User: Which surface of this DUF4265 domain-containing protein does my minibinder cover?

Target: MAEEQDKYVKILFKFFSEILNESAVETMWATIINAEKGLYKLDNIPFYAPVSCEDVVLAEYDEDEERLVYRQTIEHSGNSTIQVVMLDKTILTDDIRMIFNHLGCESEKFKEGYFVMEVLSTVKYEPIREKLNELQNDGIIDYAEPNLSNNHWY

Starting binder: ELTPFERNLANGDFASRYRRVQRAIIAIATGDPGGTLSELVRLLEEARQPPAWSREGRRALEEARRARR

The predicted pose of the binder on its target:
Amino acid sequence: MAEEQDKYVKILFKFFSEILNESAVETMWATIINAEKGLYKLDNIPFYAPVSCEDVVLAEYDEDEERLVYRQTIEHSGNSTIQVVMLDKTILTDDIRMIFNHLGCESEKFKEGYFVMEVLSTVKYEPIREKLNELQNDGIIDYAEPNLSNNHWY
Amino acid sequence: ELTPFERNLANGDFASRYRRVQRAIIAIATGDPGGTLSELVRLLEEARQPPAWSREGRRALEEARRARR
């Protein structure tokens, strides 16, 4: 447990959201591929940053931020990121997460009402999107597709 | 060359859904319909802890849980 934590670093992602017209940051945990070369593999499903879990990124220590800061994506994992919000407050977020987990999608919950999920590069997106649309049409969820890989493009 | 996301933003329905969901995310995360993206990301930084398991370990544990159900 402690040795597993020592293998993780936090990377600061700085970005401007054009659709919201705001500057933003998000930190994510990553494992070290090669610290001397500044190569790290992401270990979170992003809540907002325009990357996907398991991407390999270049990050460098930034004197002004006093932390590792993302510079560019070096290798795309092929995974996609979906943002899901609950519209029906009588249904627990974890119940919806379980539906997609049974379809092969891992997820991370921010809090009750909001989670992000990953569609692995090896998982077909069409059945996932059909379920997302079904739940949306029933008024249970809404969803966004901030980062769809070429494997999942429609 | 446009990314798939950028191409989809040219579709008005896609863009409207994306913006709607972004506003909902901020409201939920901050507990405030007038919340800001900056407040959301501060809360994310404060809440996020190092993983206790690797992604492979988390995936394996989840598959084992499903098999027992």
């Amino acid at each position: 447990m402690a040795e597993e934590q020592d293998k993780y670093v936090k990377i600061l992602f700085k970005f401007f959201s054009e659709i919201l017209n705001e500057s933003a940051v998000e930190t994510m945990w990553a494992t070290i591929i090669n610290a001397e070369k500044g190569l790290y593999k992401l270990d979170n499903i992003p809540f907002y940053a325009p990357v996907s879990c398991e991407d390999v990124v270049l990050a460098e220590y930034d004197e002004d931020e006093e932390r590792l800061v993302y510079r560019q994506t070096i290798e795309h994992s092929g995974n996609s990121t979906i943002q899901v919000v609950m519209l029906d407050k009588t249904i627990l977020t974890d119940d919806i997460r379980m539906i997609f987990n049974h379809l092969g999608c891992e997820s991370e919950k921010f809090k009750e009402g909001y989670f992000v999920m990953e569609v692995l590069s090896t998982v077909k997106y069409e059945p996932i999107r059909e379920k997302l649309n079904e739940l949306q049409n029933d008024g249970i969820i809404d969803y966004a597709e901030p980062n769809l890989s070429n494997n999942h493009w429609y | 060359e446009l990314t798939p996301f950028e191409r989809n933003l040219a579709n008005g329905d896609f863009a409207s859904r994306y913006r709607r969901v972004q506003r909902a995310i901020i409201a939920i995360a901050t507990g405030d319909p007038g919340g800001t993206l900056s407040e959301l990301v501060r809360l994310l930084e404060e809440a996020r802890q190092p993983p206790a398991w690797s992604r492979e370990g988390r995936r394996a544990l989840e598959e084992a849980r499903r098999a027992r159900r």

Expert: It covers a broad stretch of strands and loops. Binder helix 1 lies against target P146 and W153, and helix 2 crosses I19, Q83, V85 and D142 to E145. Helix 3 follows the target's E22 to W29 strand beside the aromatics F47, Y48 and F110, while helix 4 meets an acidic patch. All structures and outcomes here are computed, so they are plausible estimates rather than measurements.

User: Does I25M with R55N make it bind better?

Expert: No, it is predicted to bind worse. Binder I25 originally rests on target Q83 and Y114, and R55 forms salt bridges with target E54, E106 and E118. The variant cannot be placed reliably, so its contacts are unknown and neither mutation can be singled out.

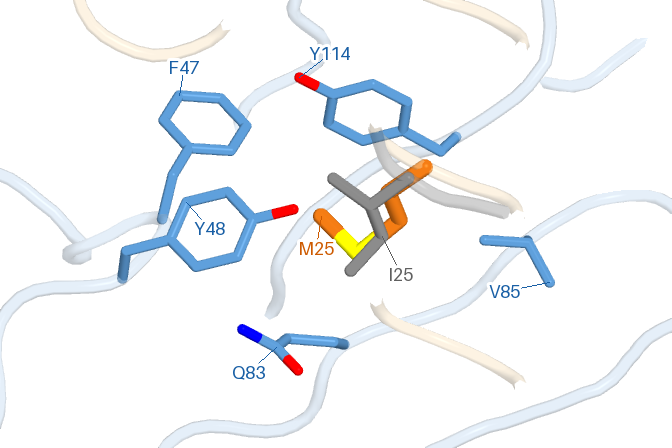
I25M near target Q83, V85 and Y114, with the old side chain gray, the new one orange and target residues blue. In every panel, a dashed line is a polar contact in that particular model; the discussion ignores those that don't recur across predictions.

User: Does the R20K, A29I variant outperform the starting design?

Expert: No, they are predicted to perform alike. I29 keeps its contacts with target F110 and K111 and adds Y114. However, K20 gives up the salt bridge to target D142, and binder R17 loses target Y143 and E145, possibly offsetting the extra packing.

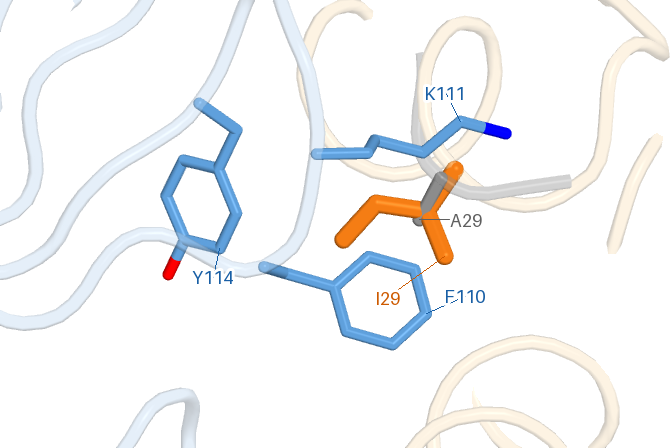
A29I beside target F110, K111 and Y114.

User: Should I expect Q49D with P51E to boost binding?

Expert: No, expect no change. Q49's backbone hydrogen bond to target W29 goes, as does P51's packing against target Y8 and W29. Neither acidic replacement finds a lasting partner, suggesting the old contacts contribute little.

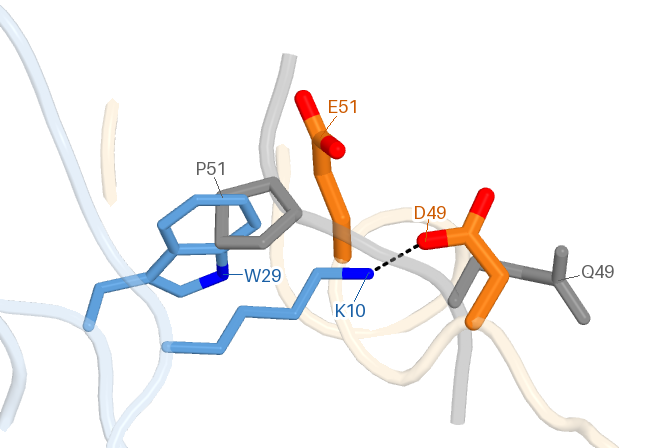
Q49D and P51E near target K10 and W29, with the old binder overlaid on the new pose.

User: So if I introduce L37I and E62L, does binding go down?

Expert: No, predicted binding holds steady. I37 keeps target Y48 but lets go of L20, E22 and A24. L62 removes a negative charge near target E106 and settles against N101, C105 and E106. The loss and gain may cancel.

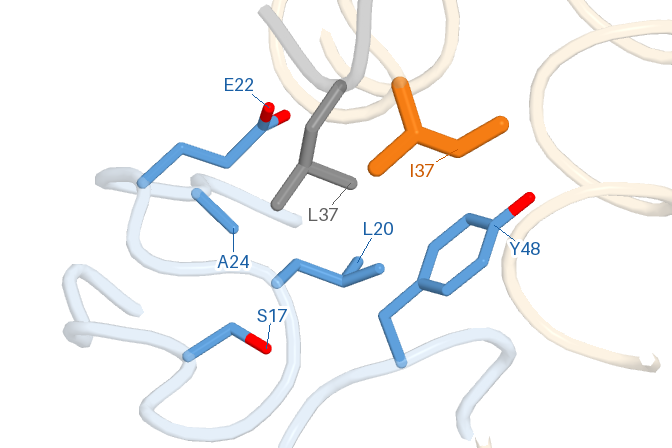
L37I among target L20, E22, A24 and Y48.

User: Is binding lost with Q49E and S54D?

Expert: No, it is preserved in the prediction. Position 49 again loses its bond to target W29, and S54 only grazes target E4 and Y8 to begin with. Neither new carboxylate engages the target consistently.

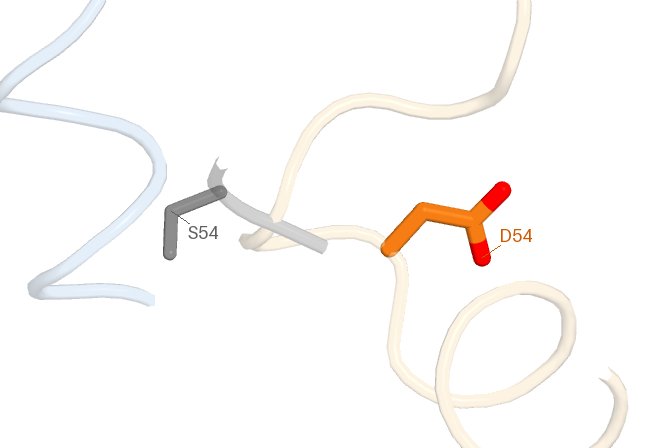
S54D, with the old binder overlaid on the new pose and no target residue near enough to draw.

User: Does V41Y with P51S improve binding?

Expert: No, modelled binding stays about the same. The tyrosine reaches beyond target V25 to L12 and E26, while S51 gives up the proline's contacts with target Y8 and W29. The start remains the best design so far.

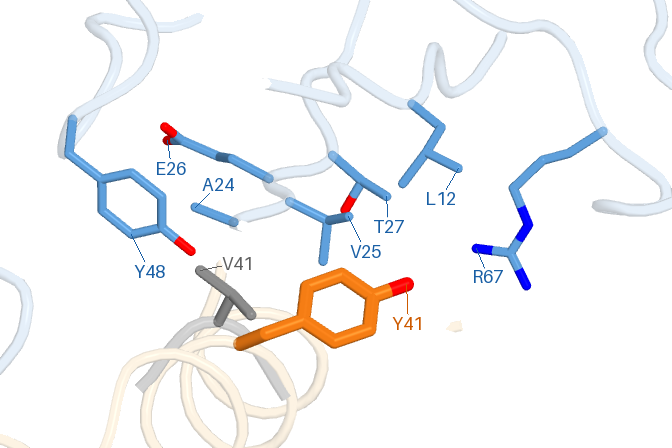
V41Y beside target L12, V25 and E26.

User: Does the V41S, P50N variant outperform it?

Expert: Yes, it is predicted to, and both mutations carry forward. S41 still touches target V25 and adds a hydrogen bond to its backbone. N50 loses the proline's packing on target W29, but binder R48 gains a backbone hydrogen bond there. A small hydroxyl plausibly suits this strand's backbone, although either mutation could be responsible.

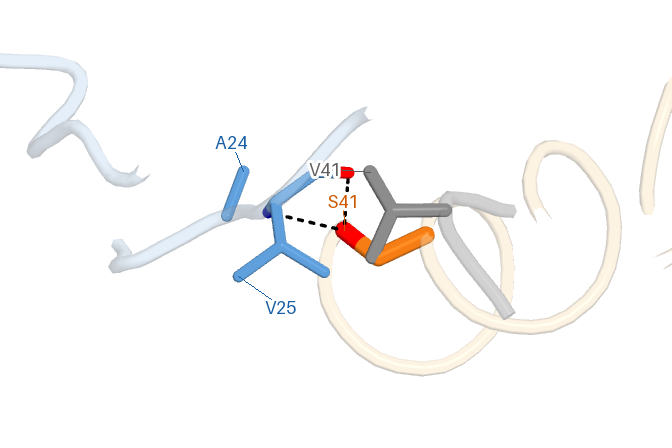
V41S next to target A24 and V25.

User: Should I expect a boost from I28Y with L44F?

Expert: No, expect a decline. Y28 keeps target V85 and G113 but trades K111 for K89. F44 keeps target F47 and F110, leaves E26 and adds Y48 and Y114. One or both rings may be too bulky for these sites, though the contacts alone don't establish that.

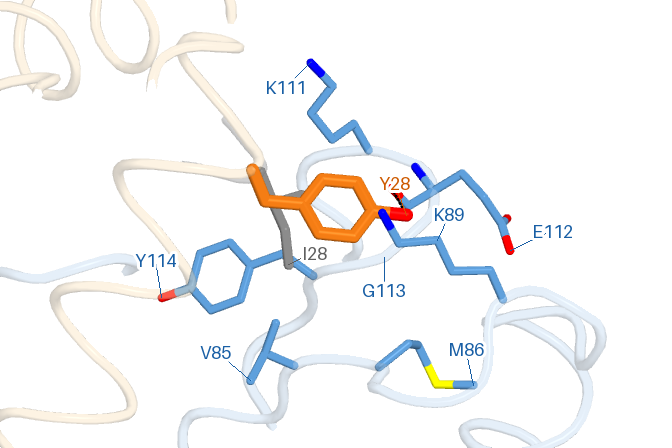
I28Y among target V85, K89, K111 and G113.

User: If I introduce S54N, does binding drop?

Expert: No, it is expected to hold steady. Where serine only brushes target D43 and N44, asparagine hydrogen bonds to the D43 backbone and E108. Meanwhile binder Q22 loses target Y48 and binder I28 loses target K111, perhaps evening things out.

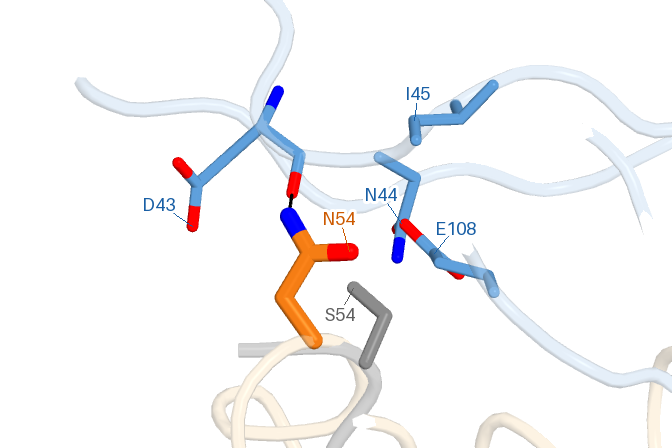
S54N near target D43, N44 and E108.

User: Is binding lost with L61A?

Expert: No, computed binding is preserved. Neither leucine nor alanine at this helix 4 position stays in touch with the target, which probably explains why shortening it matters so little.

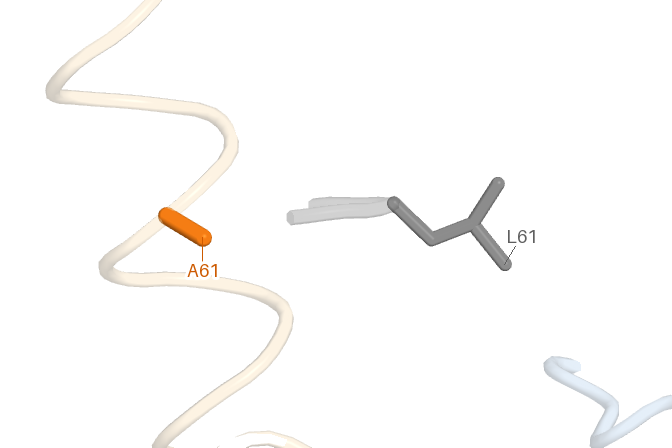
L61A, with the old binder overlaid on the new pose and no target residue within drawing range.

User: Do R19F and A64G make it bind better?

Expert: No, the prediction is about the same. F19 lies against target I19 just as arginine does, suggesting this contact needs only a hydrocarbon surface. G64 skims target M98, where alanine has no regular partner.

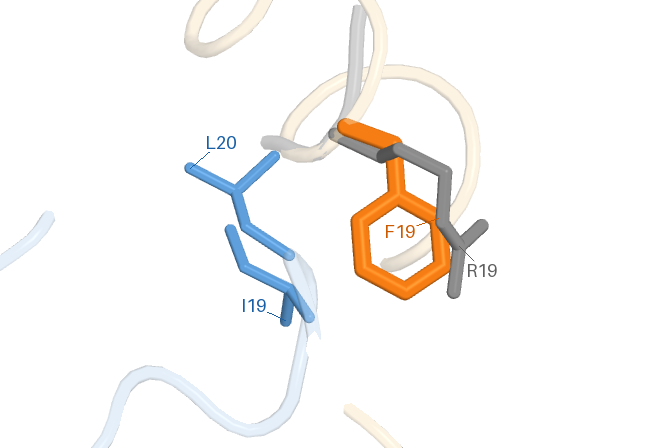
R19F beside target I19 and L20.

User: Does the L44N, R55V variant outperform the best design so far?

Expert: No, they are modelled as performing alike. N44 leaves target E26 and F47, keeps F110 and hydrogen bonds to Y48. V55 loses the salt bridge that R55 makes with target D43 in this design. The binder also shifts, and its S38 gains hydrogen bonds to target E22 and S23, which may compensate.

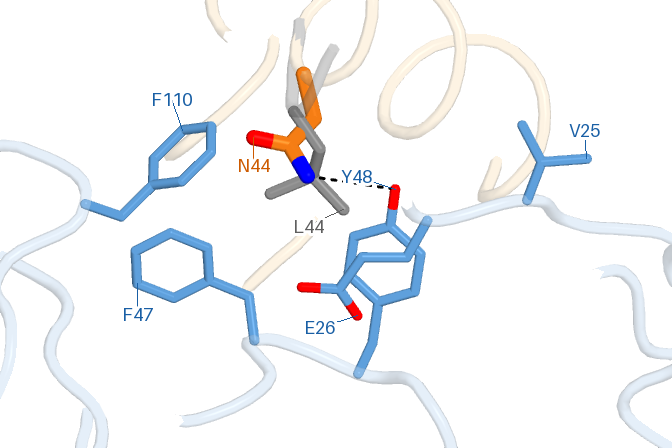
L44N among target E26, F47, Y48 and F110.

User: Should I expect Q22Y with R68H to boost binding?

Expert: No, a decline is predicted. Y22 still contacts target L20 and Y48, now bonding to the Y48 backbone, but loses glutamine's hydrogen bond to target Q83. H68 gains a contact with target L120. The missing Q83 bond is a reasonable suspect, though the pairing leaves that open.

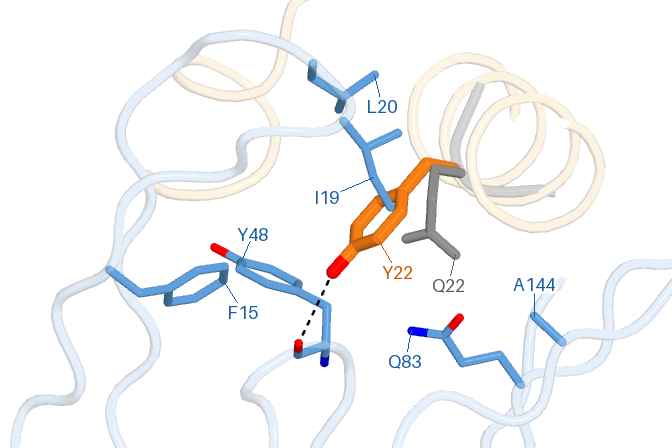
Q22Y near target L20, Y48 and Q83.

User: So with L37R and R65I, does binding go down?

Expert: No, it holds steady in the prediction. R37 exchanges leucine's packing on target L20 and Y48, and its backbone bond to E22, for a salt bridge with E22. I65 picks up target M98. These gains may roughly replace the lost contacts.

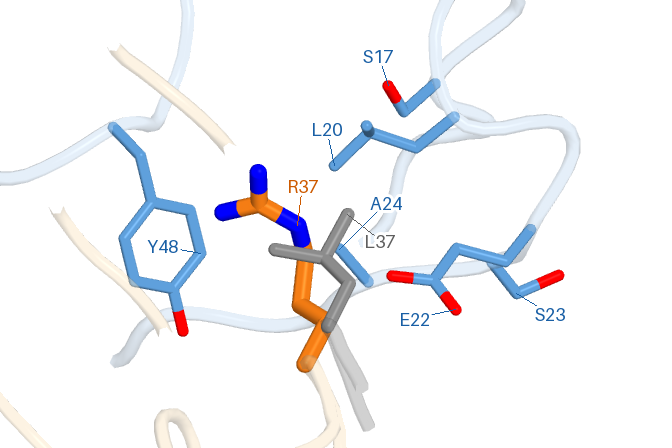
L37R among target L20, E22, A24 and Y48.

User: Is binding lost with N8T?

Expert: No, a gain is predicted, and T8 joins S41 and N50 in the best design so far. N8 hardly reaches target W153, whereas T8 hydrogen bonds to the backbone of target E145 and P146 and nestles against P146. Nearby, binder P4 moves from target W153 to H76 and N147, and binder F5 gains target P50. This single mutation earns the credit, probably because threonine's hydroxyl and methyl groups anchor helix 1 to the loop.

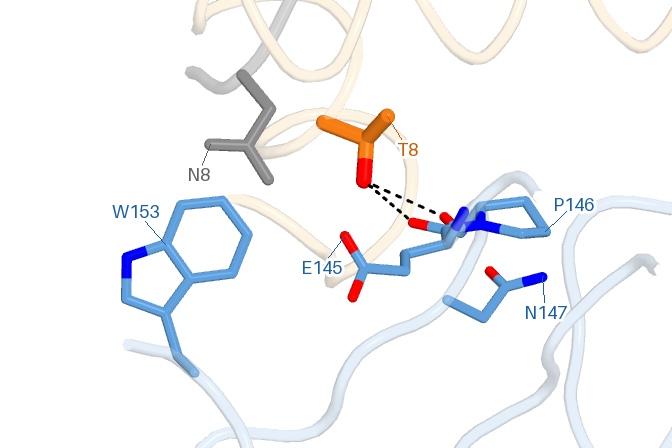
N8T beside target E145, P146, N147 and W153.

User: Does the L44V, E56T variant outperform that design?

Expert: Yes, it is predicted to bind better, and both mutations are kept. V44 releases target E26 but retains F47, Y48 and F110, while binder E45 gains contacts along target V25 to T27. T56 replaces glutamate's hydrogen bond to target Y8 with packing on Y8 and T31 and hydrogen bonds to D43. A neutral hydroxyl should suit that aspartate better than another negative charge, but the two mutations' effects can't be separated.

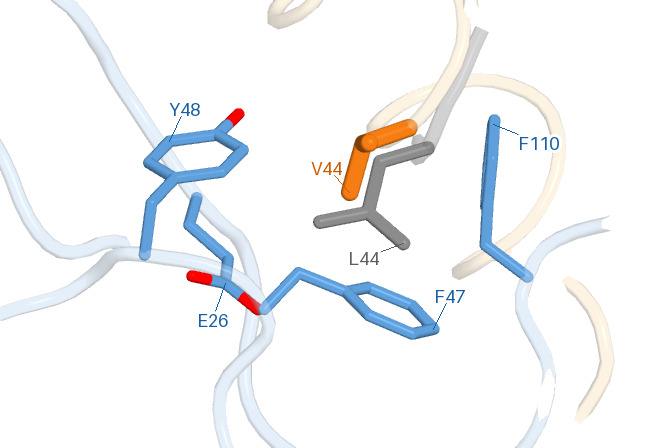
L44V among target E26, F47, Y48 and F110.

User: Which design ranks highest overall?

Expert: The one carrying N8T, V41S, L44V, P50N and E56T. Its predicted binding is far better than the start's, and its interface is modelled with confidence.

Final binder: ELTPFERTLANGDFASRYRRVQRAIIAIATGDPGGTLSELSRLVEEARQNPAWSRTGRRALEEARRARR

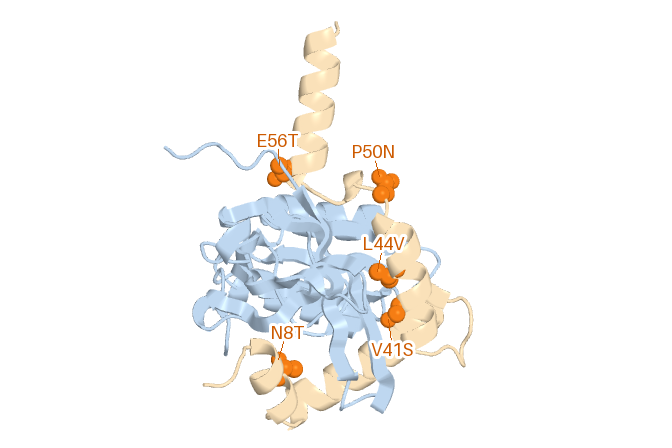
The final complex, with the target pale blue, the binder pale orange and side chains that differ from the start as orange spheres.

User: What does this target want from a binder?

Expert: The predictions favor a hydrophobic middle bordered by short hydrogen-bonding side chains. Binder V21, I25 and I28 cover the target surface around Y143, Y114 and V85, while binder L40 and V44 meet the target's F47, Y48 and F110 cluster. Binder R17, R20 and R48 pair with target E145, D142 and E26 respectively, and binder Q22 bonds to target Q83.

The clearest preference is threonine at binder position 8, against the target's E145 and P146 backbone. Serine at 41, valine at 44 and threonine at 56 are also favored, though each is supported only as part of a pair. Binder positions 19, 37, 49, 51, 54 and 61 tolerate the replacements tried, and extra contacts alone often bring no predicted gain.

The predictions argue against aromatic rings at binder positions 22, 28 and 44, and against I25M combined with R55N. Those cautions also rest on paired mutations, but they point toward keeping glutamine at 22 and compact, branched side chains at 25, 28 and 44.